User: My target is a DUF3445 domain-containing protein from Actinomycetota: MTLTPPLTASTSTPPSPDSPTPDLSSLDSLTPAAREYLSQPVDHCANIPWPFPDDASEFSYTVNVEPARVPRRTRGGEWGRHLVDLGGAEYLDYMRERRRILDEDPSRVRIMPGMDVACWDLLLYYLRDLALAYPTVMHLTEGADRRFHWRNELLGTDAEFVLGDLESLPCHPLEFLAREVPDDLLLVVERDGRLYFDAGIVTFAAAWSVAFDVGMDMYEIHAPVPGLIRDGIVARAEQFLRRLPADAVYRRVNWTLSASDSHKLDVSLEQLPEWGRDIPTMIADGDYGRARLRIELEHFVRLPTSGAVTFNIRTFMASLDEVRRIPAWAEQLATVIETLDERIAAYKGFLDYRDNVVAYLRGH

My starting minibinder, 72 residues long, is: MLDEIIEKAIRERIERLGLDEDDPEFVKQLRKYFEIAKEYLEENIDNEDKYPDGMTRFQKQAYFYLKRYLER

In silico complex, binder last:
Amino acid sequence: MTLTPPLTASTSTPPSPDSPTPDLSSLDSLTPAAREYLSQPVDHCANIPWPFPDDASEFSYTVNVEPARVPRRTRGGEWGRHLVDLGGAEYLDYMRERRRILDEDPSRVRIMPGMDVACWDLLLYYLRDLALAYPTVMHLTEGADRRFHWRNELLGTDAEFVLGDLESLPCHPLEFLAREVPDDLLLVVERDGRLYFDAGIVTFAAAWSVAFDVGMDMYEIHAPVPGLIRDGIVARAEQFLRRLPADAVYRRVNWTLSASDSHKLDVSLEQLPEWGRDIPTMIADGDYGRARLRIELEHFVRLPTSGAVTFNIRTFMASLDEVRRIPAWAEQLATVIETLDERIAAYKGFLDYRDNVVAYLRGH
Amino acid sequence: MLDEIIEKAIRERIERLGLDEDDPEFVKQLRKYFEIAKEYLEENIDNEDKYPDGMTRFQKQAYFYLKRYLER
């Protein structure tokens, strides 16, 4: 046990000014293992979950779930080996942005009454997984009497807690975990024959709000997606999640385009409505290479104590300049976008520049 | 009346979230979003199959949430 700053109660009391808080902008304060991890080169095409089967020329929404923790080779590299992809050198960029957003906007966390057990369940599941996946930089010691010691060398986190005791962590367990991983965290539970999104912490949304969606069922959440309910996809997805076995881990890839001029992950309307803000300038300049393929990798875990199911989302982005360096990807993406149902293209926000992106991807 | 439906939808959201009467900033933001959705509904009330073009995803969620109250 190391001497660490006293943990504040989970009542959202901020750490004292004397608490050791890592300088997220400096590698010099890091351990050698942390520095090595954060020095890995970033290649956005290498780990992006490519969303289309090799022979696909069209896109339609499907349930499209598959087992997690299965490495998938792509033309750009490999993804999917770990439940959590920390992002290498980008990890600090994710965590700085998460910290900034949460410090400015507490409404990014919404938790229905009775969800604390599920949130503790999620925390412990993920800390155990992180310690196994990243043993040189992530450490969990499990002691007697539900006591745990968590260390994250990438952020300088050093916390002891008692499972179930909100006062033993510096913040709510859902927020504690969200400050350690780049994933947005969403929990669904079954009640009254439906699945409800009853707790979440989301800072990297694409034009939606956790404050608005918490407490909604799967049909209310997905109502804006063209055809999704009518074609039975929501019903089949809900059935899949309700039947998910204990400790089973599945994933699903979702995709769109982002027209933001930045690598910012937060495109929510609450803080910075950058979704589509730069479209007129991009069109005027003809600079479609800076548009980004945005992937949302969803993970579904049946949590072992609560029975809640995660709907955690990890965002990946690659610019179209980066995508175009892989000619088979450029042509496939162009064909999919060109043939996409106009209502889906409008829902995804790129109908107005679709033809320009198609031409760009084809070298025109 | 859409105004009455908006008040009912706000009350339902507050009840679902277990809020007492107030997070006043949440209620203010929620009302703003429903007013935008109301304007779109009023402009398109006789278009039974039109998808709501020109709205963001969040505005579309508010639109479909209100539309369900019109159908009840």
């Amino acid at each position: 046990m190391t001497l660490t700053p006293p943990l504040t109660a989970s009542t959202s009391t901020p750490p004292s000014p004397d608490s050791p808080t890592p300088d997220l902008s400096s590698l010099d304060s890091l351990t050698p293992a942390a520095r090595e991890y954060l020095s890995q080169p970033v290649d956005h095409c290498a780990n992006i979950p490519w969303p289309f089967p090799d022979d696909a020329s069209e896109f339609s929404y499907t349930v499209n779930v598959e087992p997690a923790r299965v490495p998938r080779r792509t033309r750009g590299g490999e993804w999917g080996r770990h439940l959590v992809d920390l992002g290498g050198a980008e990890y600090l960029d994710y965590m700085r942005e998460r910290r900034r957003i949460l410090d400015e906007d507490p409404s990014r966390v919404r938790i229905m009454p009775g969800m604390d057990v599920a949130c503790w369940d999620l925390l412990l599941y993920y800390l155990r997984d992180l310690a196994l996946a990243y043993p040189t930089v992530m450490h969990l010691t499990e002691g007697a009497d539900r006591r745990f010691h968590w260390r994250n060398e990438l952020l300088g986190t050093d916390a002891e807690f008692v499972l179930g005791d909100l006062e033993s962590l510096p913040c709510h367990p859902l927020e504690f975990l969200a400050r350690e991983v780049p994933d947005d965290l969403l929990l669904v539970v079954e009640r009254d024959g439906r699945l409800y999104f009853d707790a979440g912490i989301v800072t990297f949304a694409a034009a939606w709000s956790v404050a608005f969606d918490v407490g909604m069922d799967m049909y209310e959440i997905h109502a804006p997606v063209p055809g999704l309910i009518r074609d039975g996809i929501v019903a089949r997805a809900e059935q899949f999640l309700r039947r998910l076995p204990a400790d089973a881990v599945y994933r699903r890839v979702n995709w769109t385009l982002s027209a933001s001029d930045s690598h910012k992950l937060d495109v929510s309307l609450e803080q910075l409505p950058e979704w589509g803000r730069d479209i007129p300038t991009m069109i005027a300049d003809g600079d479609y290479g800076r548009a980004r393929l945005r992937i949302e990798l969803e993970h579904f875990v049946r949590l072992p104590t609560s029975g809640a199911v995660t709907f955690n989302i990890r965002t990946f982005m690659a610019s179209l300049d980066e995508v175009r360096r892989i000619p088979a990807w450029a042509e496939q993406l162009a064909t999919v976008i060109e043939t996409l149902d106009e209502r889906i293209a409008a829902y995804k926000g790129f109908l107005d520049y679709r033809d320009n992106v198609v031409a760009y991807l084809r070298g025109h | 009346m859409l105004d009455e439906i908006i008040e009912k939808a706000i009350r339902e959201r507050i009840e679902r979230l277990g809020l007492d009467e107030d997070d006043p900033e949440f209620v203010k933001q929620l009302r703003k979003y429903f007013e935008i959705a109301k304007e779109y509904l009023e402009e398109n009330i006789d278009n039974e199959d039109k998808y709501p073009d020109g709205m963001t995803r969040f505005q579309k969620q508010a639109y479909f949430y209100l539309k369900r109250y019109l159908e009840r």

Where do they meet?

Reply: The binder's three helices cover the target stretch from Ala207 to Pro226, which offers hydrophobic Phe212 and exposed backbone groups, with target Arg110 and Tyr347 on the flanks. All structures and outcomes here are computed, and none has been checked by experiment. Substituted residues are always the binder's, and their contact partners the target's.

User: What do Q29R and L30R do?

Reply: Gln29 grazes Glu270, and Leu30 rests against Phe212. The mutant ranks lower, with no reliable placement on the target. Putting a charge beside the phenyl ring may be costly, though neither substitution is isolated.

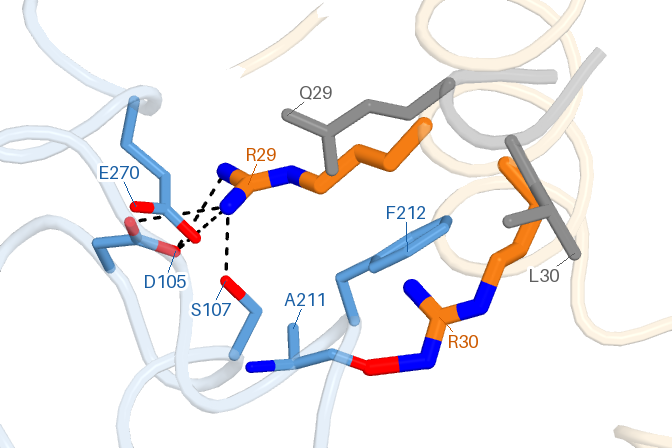
Q29R and L30R near target Phe212 and Glu270, with old side chains gray, new ones orange and target residues blue. These views use one predicted model apiece and draw its polar contacts as dashes; the text counts only contacts that most of the models share.

User: And L17V, Q29L and Y51W?

Reply: Leu17 contacts Val214, Gln29 skims Glu270, and Tyr51 lies against Pro226 and Arg343. The set is predicted to be harmless but brings no gain. Its pose is too uncertain to interpret, and the starting design remains the template.

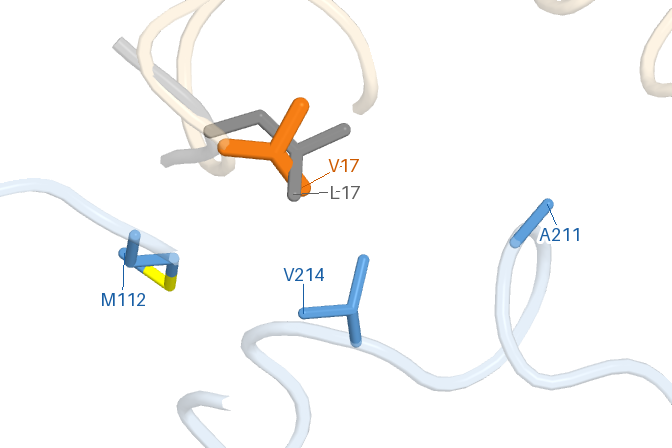
L17V near target Met112, Ala211 and Val214.

User: What about L17Q, F26Q, K60R and Q61H?

Reply: Leu17 touches Val214, Phe26 touches Ala211, and Lys60 brushes Pro224 and Tyr347. Gln61 hydrogen-bonds to Asp213 and Ile221. The modelled interface improves, making this the template.

In a shifted pose, Gln17 hydrogen-bonds to Arg110 and the backbone of Ala211 and Val214. Gln26's backbone bonds to Arg110, and Arg60 bonds to Pro224's backbone, while His61 loses the glutamine's bonds. Satisfying exposed backbone groups plausibly outweighs the losses.

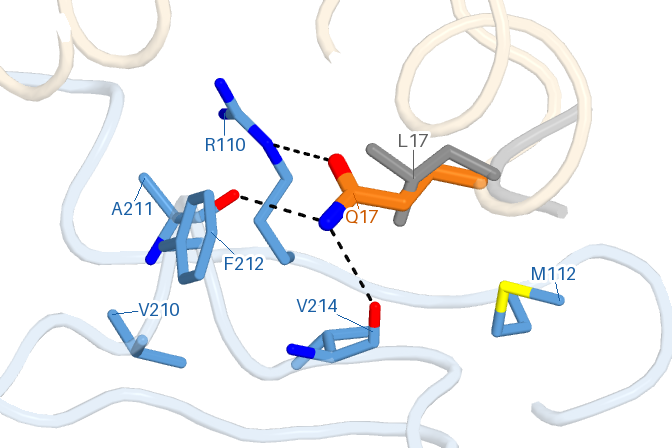
L17Q near target Arg110, Ala211 and Val214.

User: How do Y33F and F64Y fare?

Reply: Tyr33 meets Phe212 and Leu269, while Phe64 covers Ala223 and Pro224. The ranking is about level, so the template stays. Phe33 adds Ser209, and Tyr64 keeps Pro224, suggesting the rings matter more than the hydroxyls.

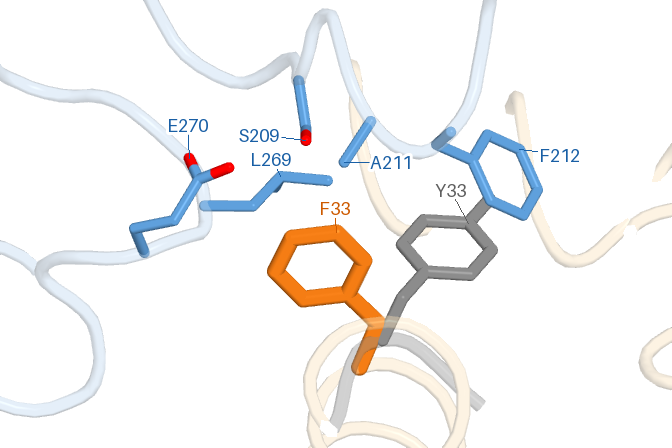
Y33F near target Ser209, Phe212 and Leu269.

User: What of Q29R, I36S and D53Q?

Reply: Gln29 leans on Glu270, Ile36 grazes Leu272, and Asp53 forms a salt bridge with Arg343. This mutant scores about the same and is not kept. Arg29 pairs with Asp105 but approaches positive Arg110, Ser36 has no stable partner, and Gln53 loses the bridge. Gains and losses may cancel.

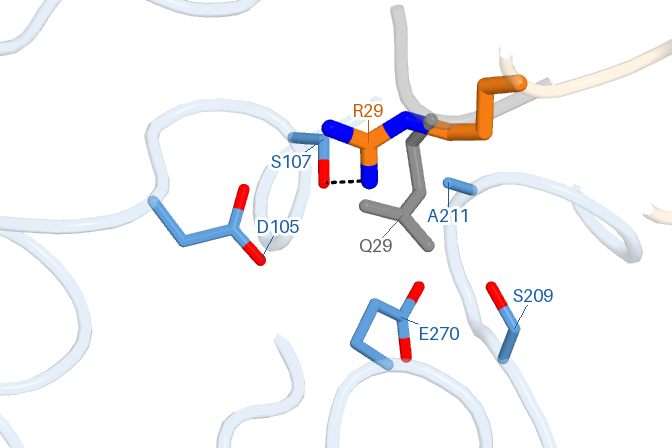
Q29R near target Asp105, Ser107 and Glu270.

User: And Q29F with R68K?

Reply: Gln29 sits against Glu270, and Arg68 only just reaches Glu220. The modelled interaction gets much stronger, and both substitutions enter the template. Phe29 nestles among Ser209, Ala211, Phe212, Leu269 and Glu270, while Lys68 stays marginal. Burying a ring in this partly hydrophobic patch is the likely reason, although Q29F is not tested alone.

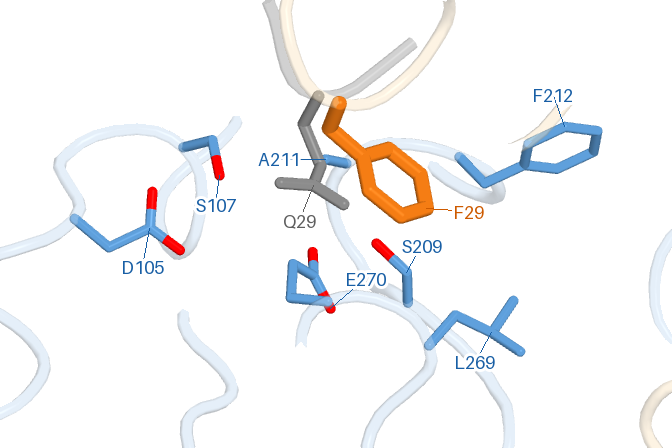
Q29F near target Ala211, Phe212 and Leu269.

User: What happens with Y51I and D53Y?

Reply: Tyr51 has no stable partner in this template, and Asp53 touches Arg343. The mutant scores far below the template. Neither new side chain engages the target, and binder Gln17 and Phe29 lose their contacts with Phe212. The loop may influence how distant helices sit.

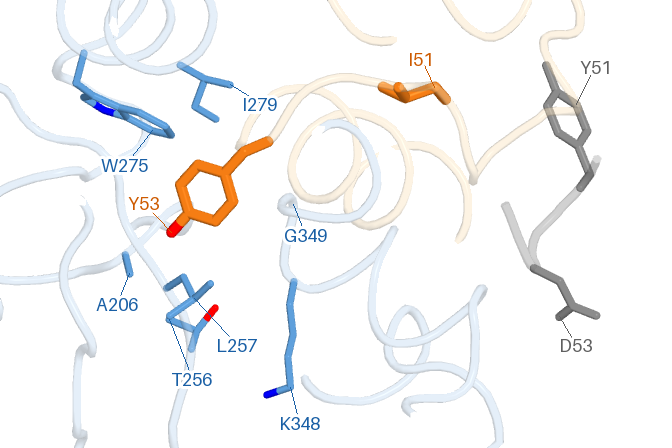
D53Y and Y51I near target Trp275 and Lys348, with the old binder laid onto the new pose.

User: How about M55V, R57I, R60W and Y69M?

Reply: Met55 hydrogen-bonds to Tyr347, Arg57 to Ala206 and Tyr347, and Arg60 to Pro224. Tyr69 has no lasting contact. The ranking hardly moves, and the template stands. The pose shifts, and among the new residues only Ile57 holds a contact, with Tyr347. Binder Ala62 gains Phe212, but the contacts do not really explain this tolerance.

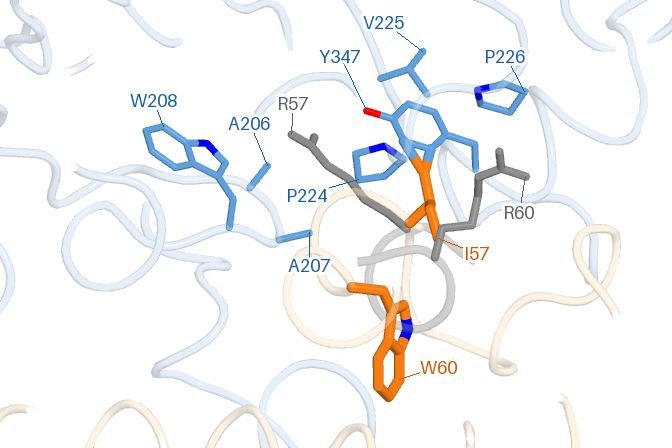
R57I and R60W near target Ala207, Pro224 and Tyr347.

User: And R13K, Q17A, E25Q and D53S?

Reply: Arg13 and Gln17 bond to the backbone of Phe212 and Val214, with Gln17 also reaching Ala211 and Arg110. Glu25 is unengaged, and Asp53 touches Arg343. The modelled interface deteriorates sharply. In a shifted pose, Lys13 keeps its backbone bonds, but Ala17 cannot replace the amide's, and Gln25 and Ser53 lack partners. Losing that amide is a plausible cause.

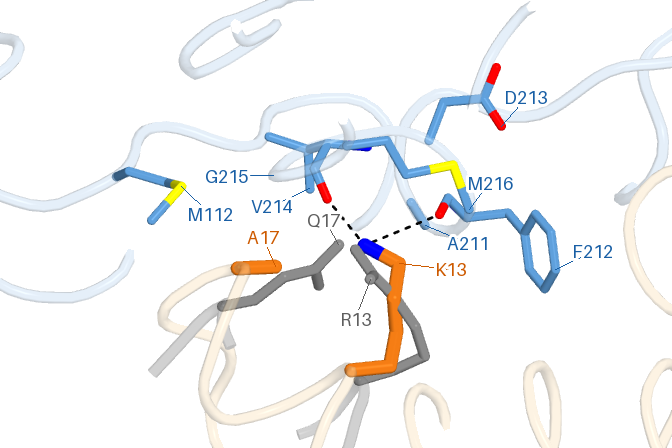
R13K and Q17A near target Ala211, Phe212 and Val214.

User: What do R13Y, F29Y, R57F and H61L give?

Reply: Arg13 bonds to Phe212 and Val214, and Arg57 to Ala206 and Tyr347. Phe29 and His61 both contact Phe212 and Leu269. The combination is predicted to be very harmful, and no dependable pose emerges. Lost hydrogen bonds or crowding could be responsible.

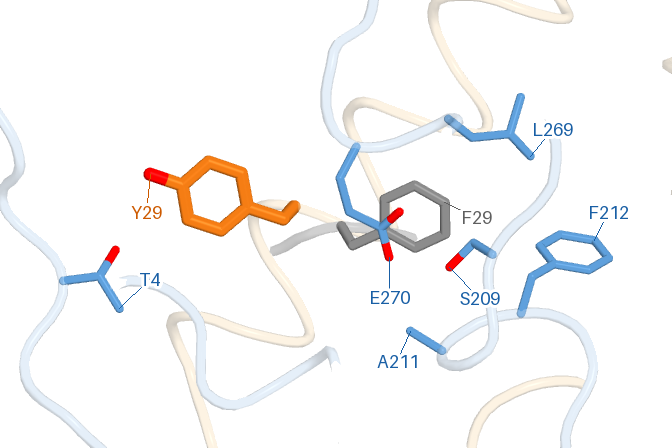
F29Y near target Phe212 and Leu269, with the mutant laid onto the earlier design's pose.

User: And E25D, Q26M, D53G and K68R?

Reply: Glu25 is unengaged, Gln26's backbone bonds to Arg110, Asp53 touches Arg343, and Lys68 brushes Glu220. This ranks far lower. Asp25 meets Pro106, Met26 meets Ser107, Gly53 grazes Leu351, and Arg68 forms a salt bridge with Glu220. However, binder Gln17 loses its Phe212 bond and Phe29 leaves Leu269, so peripheral gains apparently cannot repay central losses.

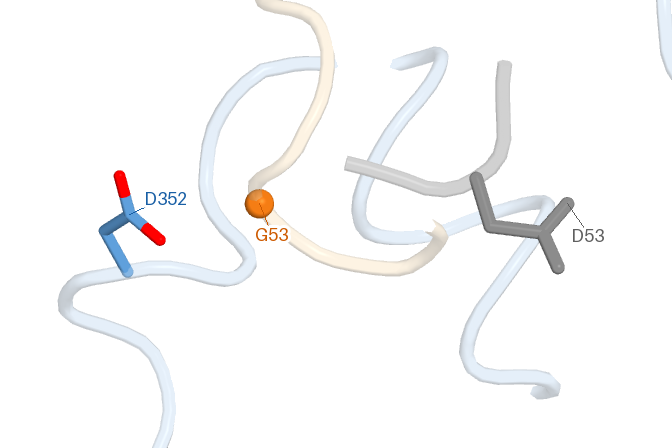
D53G near target Asp352, with the old binder laid onto the new pose.

User: What about Y51I and D53Y together with T56S?

Reply: Tyr51 lacks a partner, Asp53 touches Arg343, and Thr56 skims Ala346 and Tyr347. The modelled interaction gets much weaker. Tyr53 keeps Arg343, while Ile51 and Ser56 make no stable contact. Binder Gln17 and Arg57 lose bonds to the backbone of Phe212 and Tyr347 respectively, again suggesting that loop changes spread.

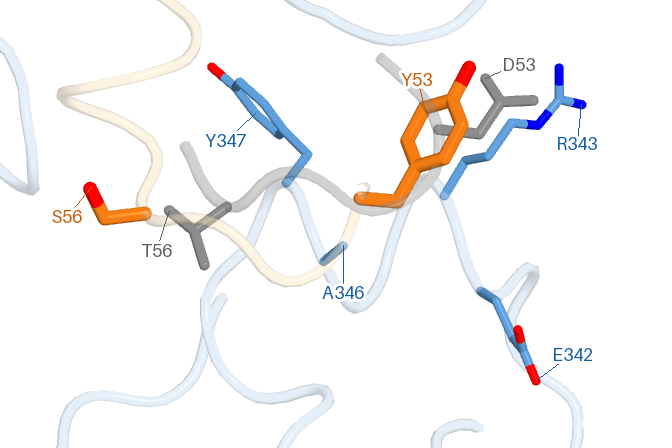
D53Y and T56S near target Arg343, Ala346 and Tyr347.

User: How do E25R, F29M, R57Q and Y65L do?

Reply: Glu25 is unengaged, Phe29 fills the patch beside Phe212, Arg57 holds Ala206 and Tyr347, and Tyr65 covers Phe212 and Met216. The result falls far below the template. Arg25 stays free and Gln57 preserves most contacts, but Met29 retains only Glu270, and Leu65 loses Met216. Reduced aromatic packing probably contributes.

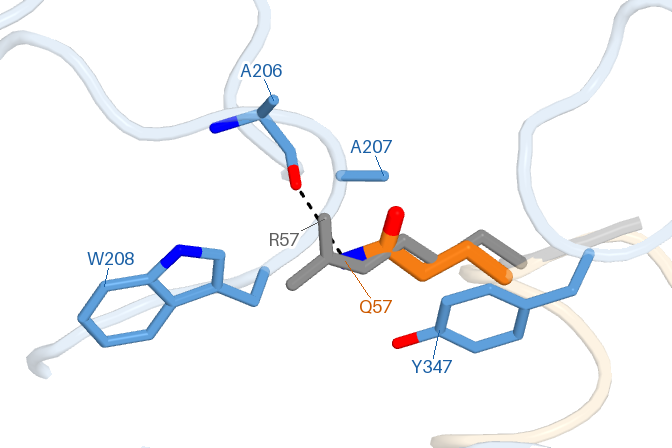
R57Q near target Ala206, Ala207 and Tyr347.

User: And D53Y, R57K and F58V?

Reply: Asp53 touches Arg343, Arg57 engages Ala206, Ala207 and Tyr347, and Phe58 lies against Leu269, Leu272 and Trp275. The set is predicted to be helpful and becomes the template.

The pose shifts, with Lys57 and Val58 both bonding backbone to backbone with Ala207 and contacting Trp208. Val58 also reaches Phe212, Tyr53 meets Ala346, and binder Tyr51 bonds to Pro224. The smaller valine may let the helix settle closer. D53Y also appears in much lower-ranking mutants, both carrying Y51I, so its company seems to matter.

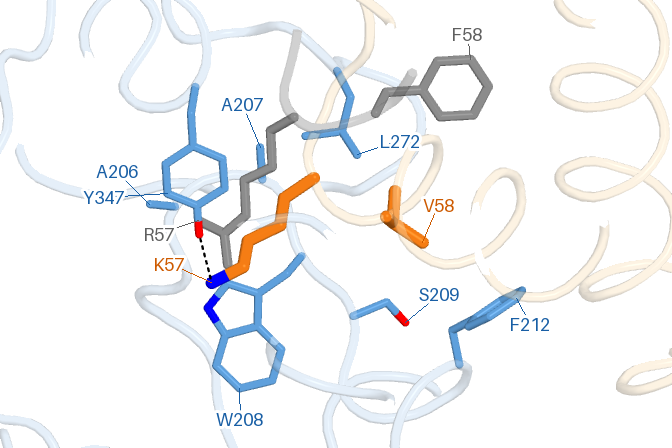
R57K and F58V near target Ala207, Trp208 and Phe212, with the old binder laid onto the new pose.

User: What of F29M, Y33N, F64L and Y65R?

Reply: Phe29 and Tyr33 press against Phe212, Phe64 against Ala223 and Pro224, and Tyr65 against Met216. The mutant ranks much lower and cannot be placed reliably. Removing these rings together probably strips away too much hydrophobic surface.

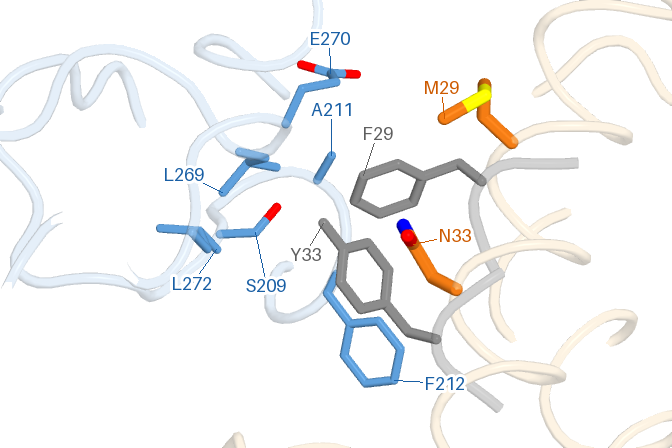
F29M and Y33N near target Ala211 and Phe212, with the mutant laid onto the earlier design's pose.

User: And G18F, K32N and Y51F?

Reply: Gly18 grazes Met112 and Pro113, and Lys32 grazes Glu270. Tyr51 bonds to Pro224's backbone and contacts Pro226 and Tyr347. The modelled interface deteriorates greatly. Phe18 settles on Met112 and Pro113, but the pose shifts, Asn32 and Phe51 disengage, and binder Gln17 and Gln26 lose hydrogen bonds. The missing hydroxyl could matter, as could replacing a flexible loop glycine.

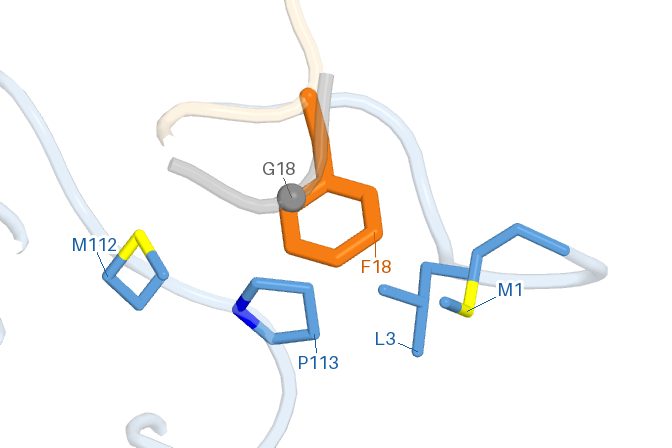
G18F near target Met112 and Pro113.

User: Which design is best overall, and what does this target want?

Reply: The best carries L17Q, F26Q, Q29F, D53Y, R57K, F58V, K60R, Q61H and R68K. It ranks far above the start, with a confidently predicted interface.

Its sequence is: MLDEIIEKAIRERIERQGLDEDDPEQVKFLRKYFEIAKEYLEENIDNEDKYPYGMTKVQRHAYFYLKKYLER

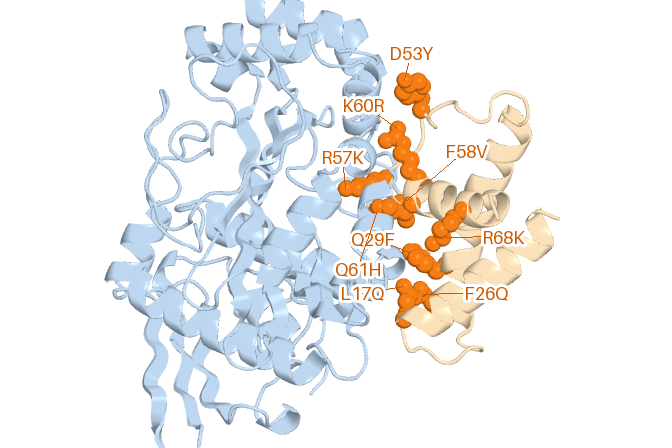
The final complex, with the target pale blue, the binder pale orange and side chains that differ from the start as orange spheres.

The predictions favor a hydrophobic collar around target Phe212, made of binder Phe29, Leu30, Tyr33, Phe34 and a compact Val58. Binder rings at 64 and 65 cover target Pro224 and Met216. They also favor hydrogen-bond donors facing exposed target backbone: binder Arg13, Arg16, Gln17 and Gln26 along Ala211 to Gly215, His61 at Ile221, and Tyr51 at Pro224. Binder positions 57 and 58 pair their own backbone with target Ala207, while positive side chains at 16 and 68 meet target Glu220.

Because the substitutions come in groups, individual roles remain inferences. The predictions argue against a charge at binder position 30, losing the amide at 17 or the phenyl ring at 29, and trading central contacts for peripheral ones.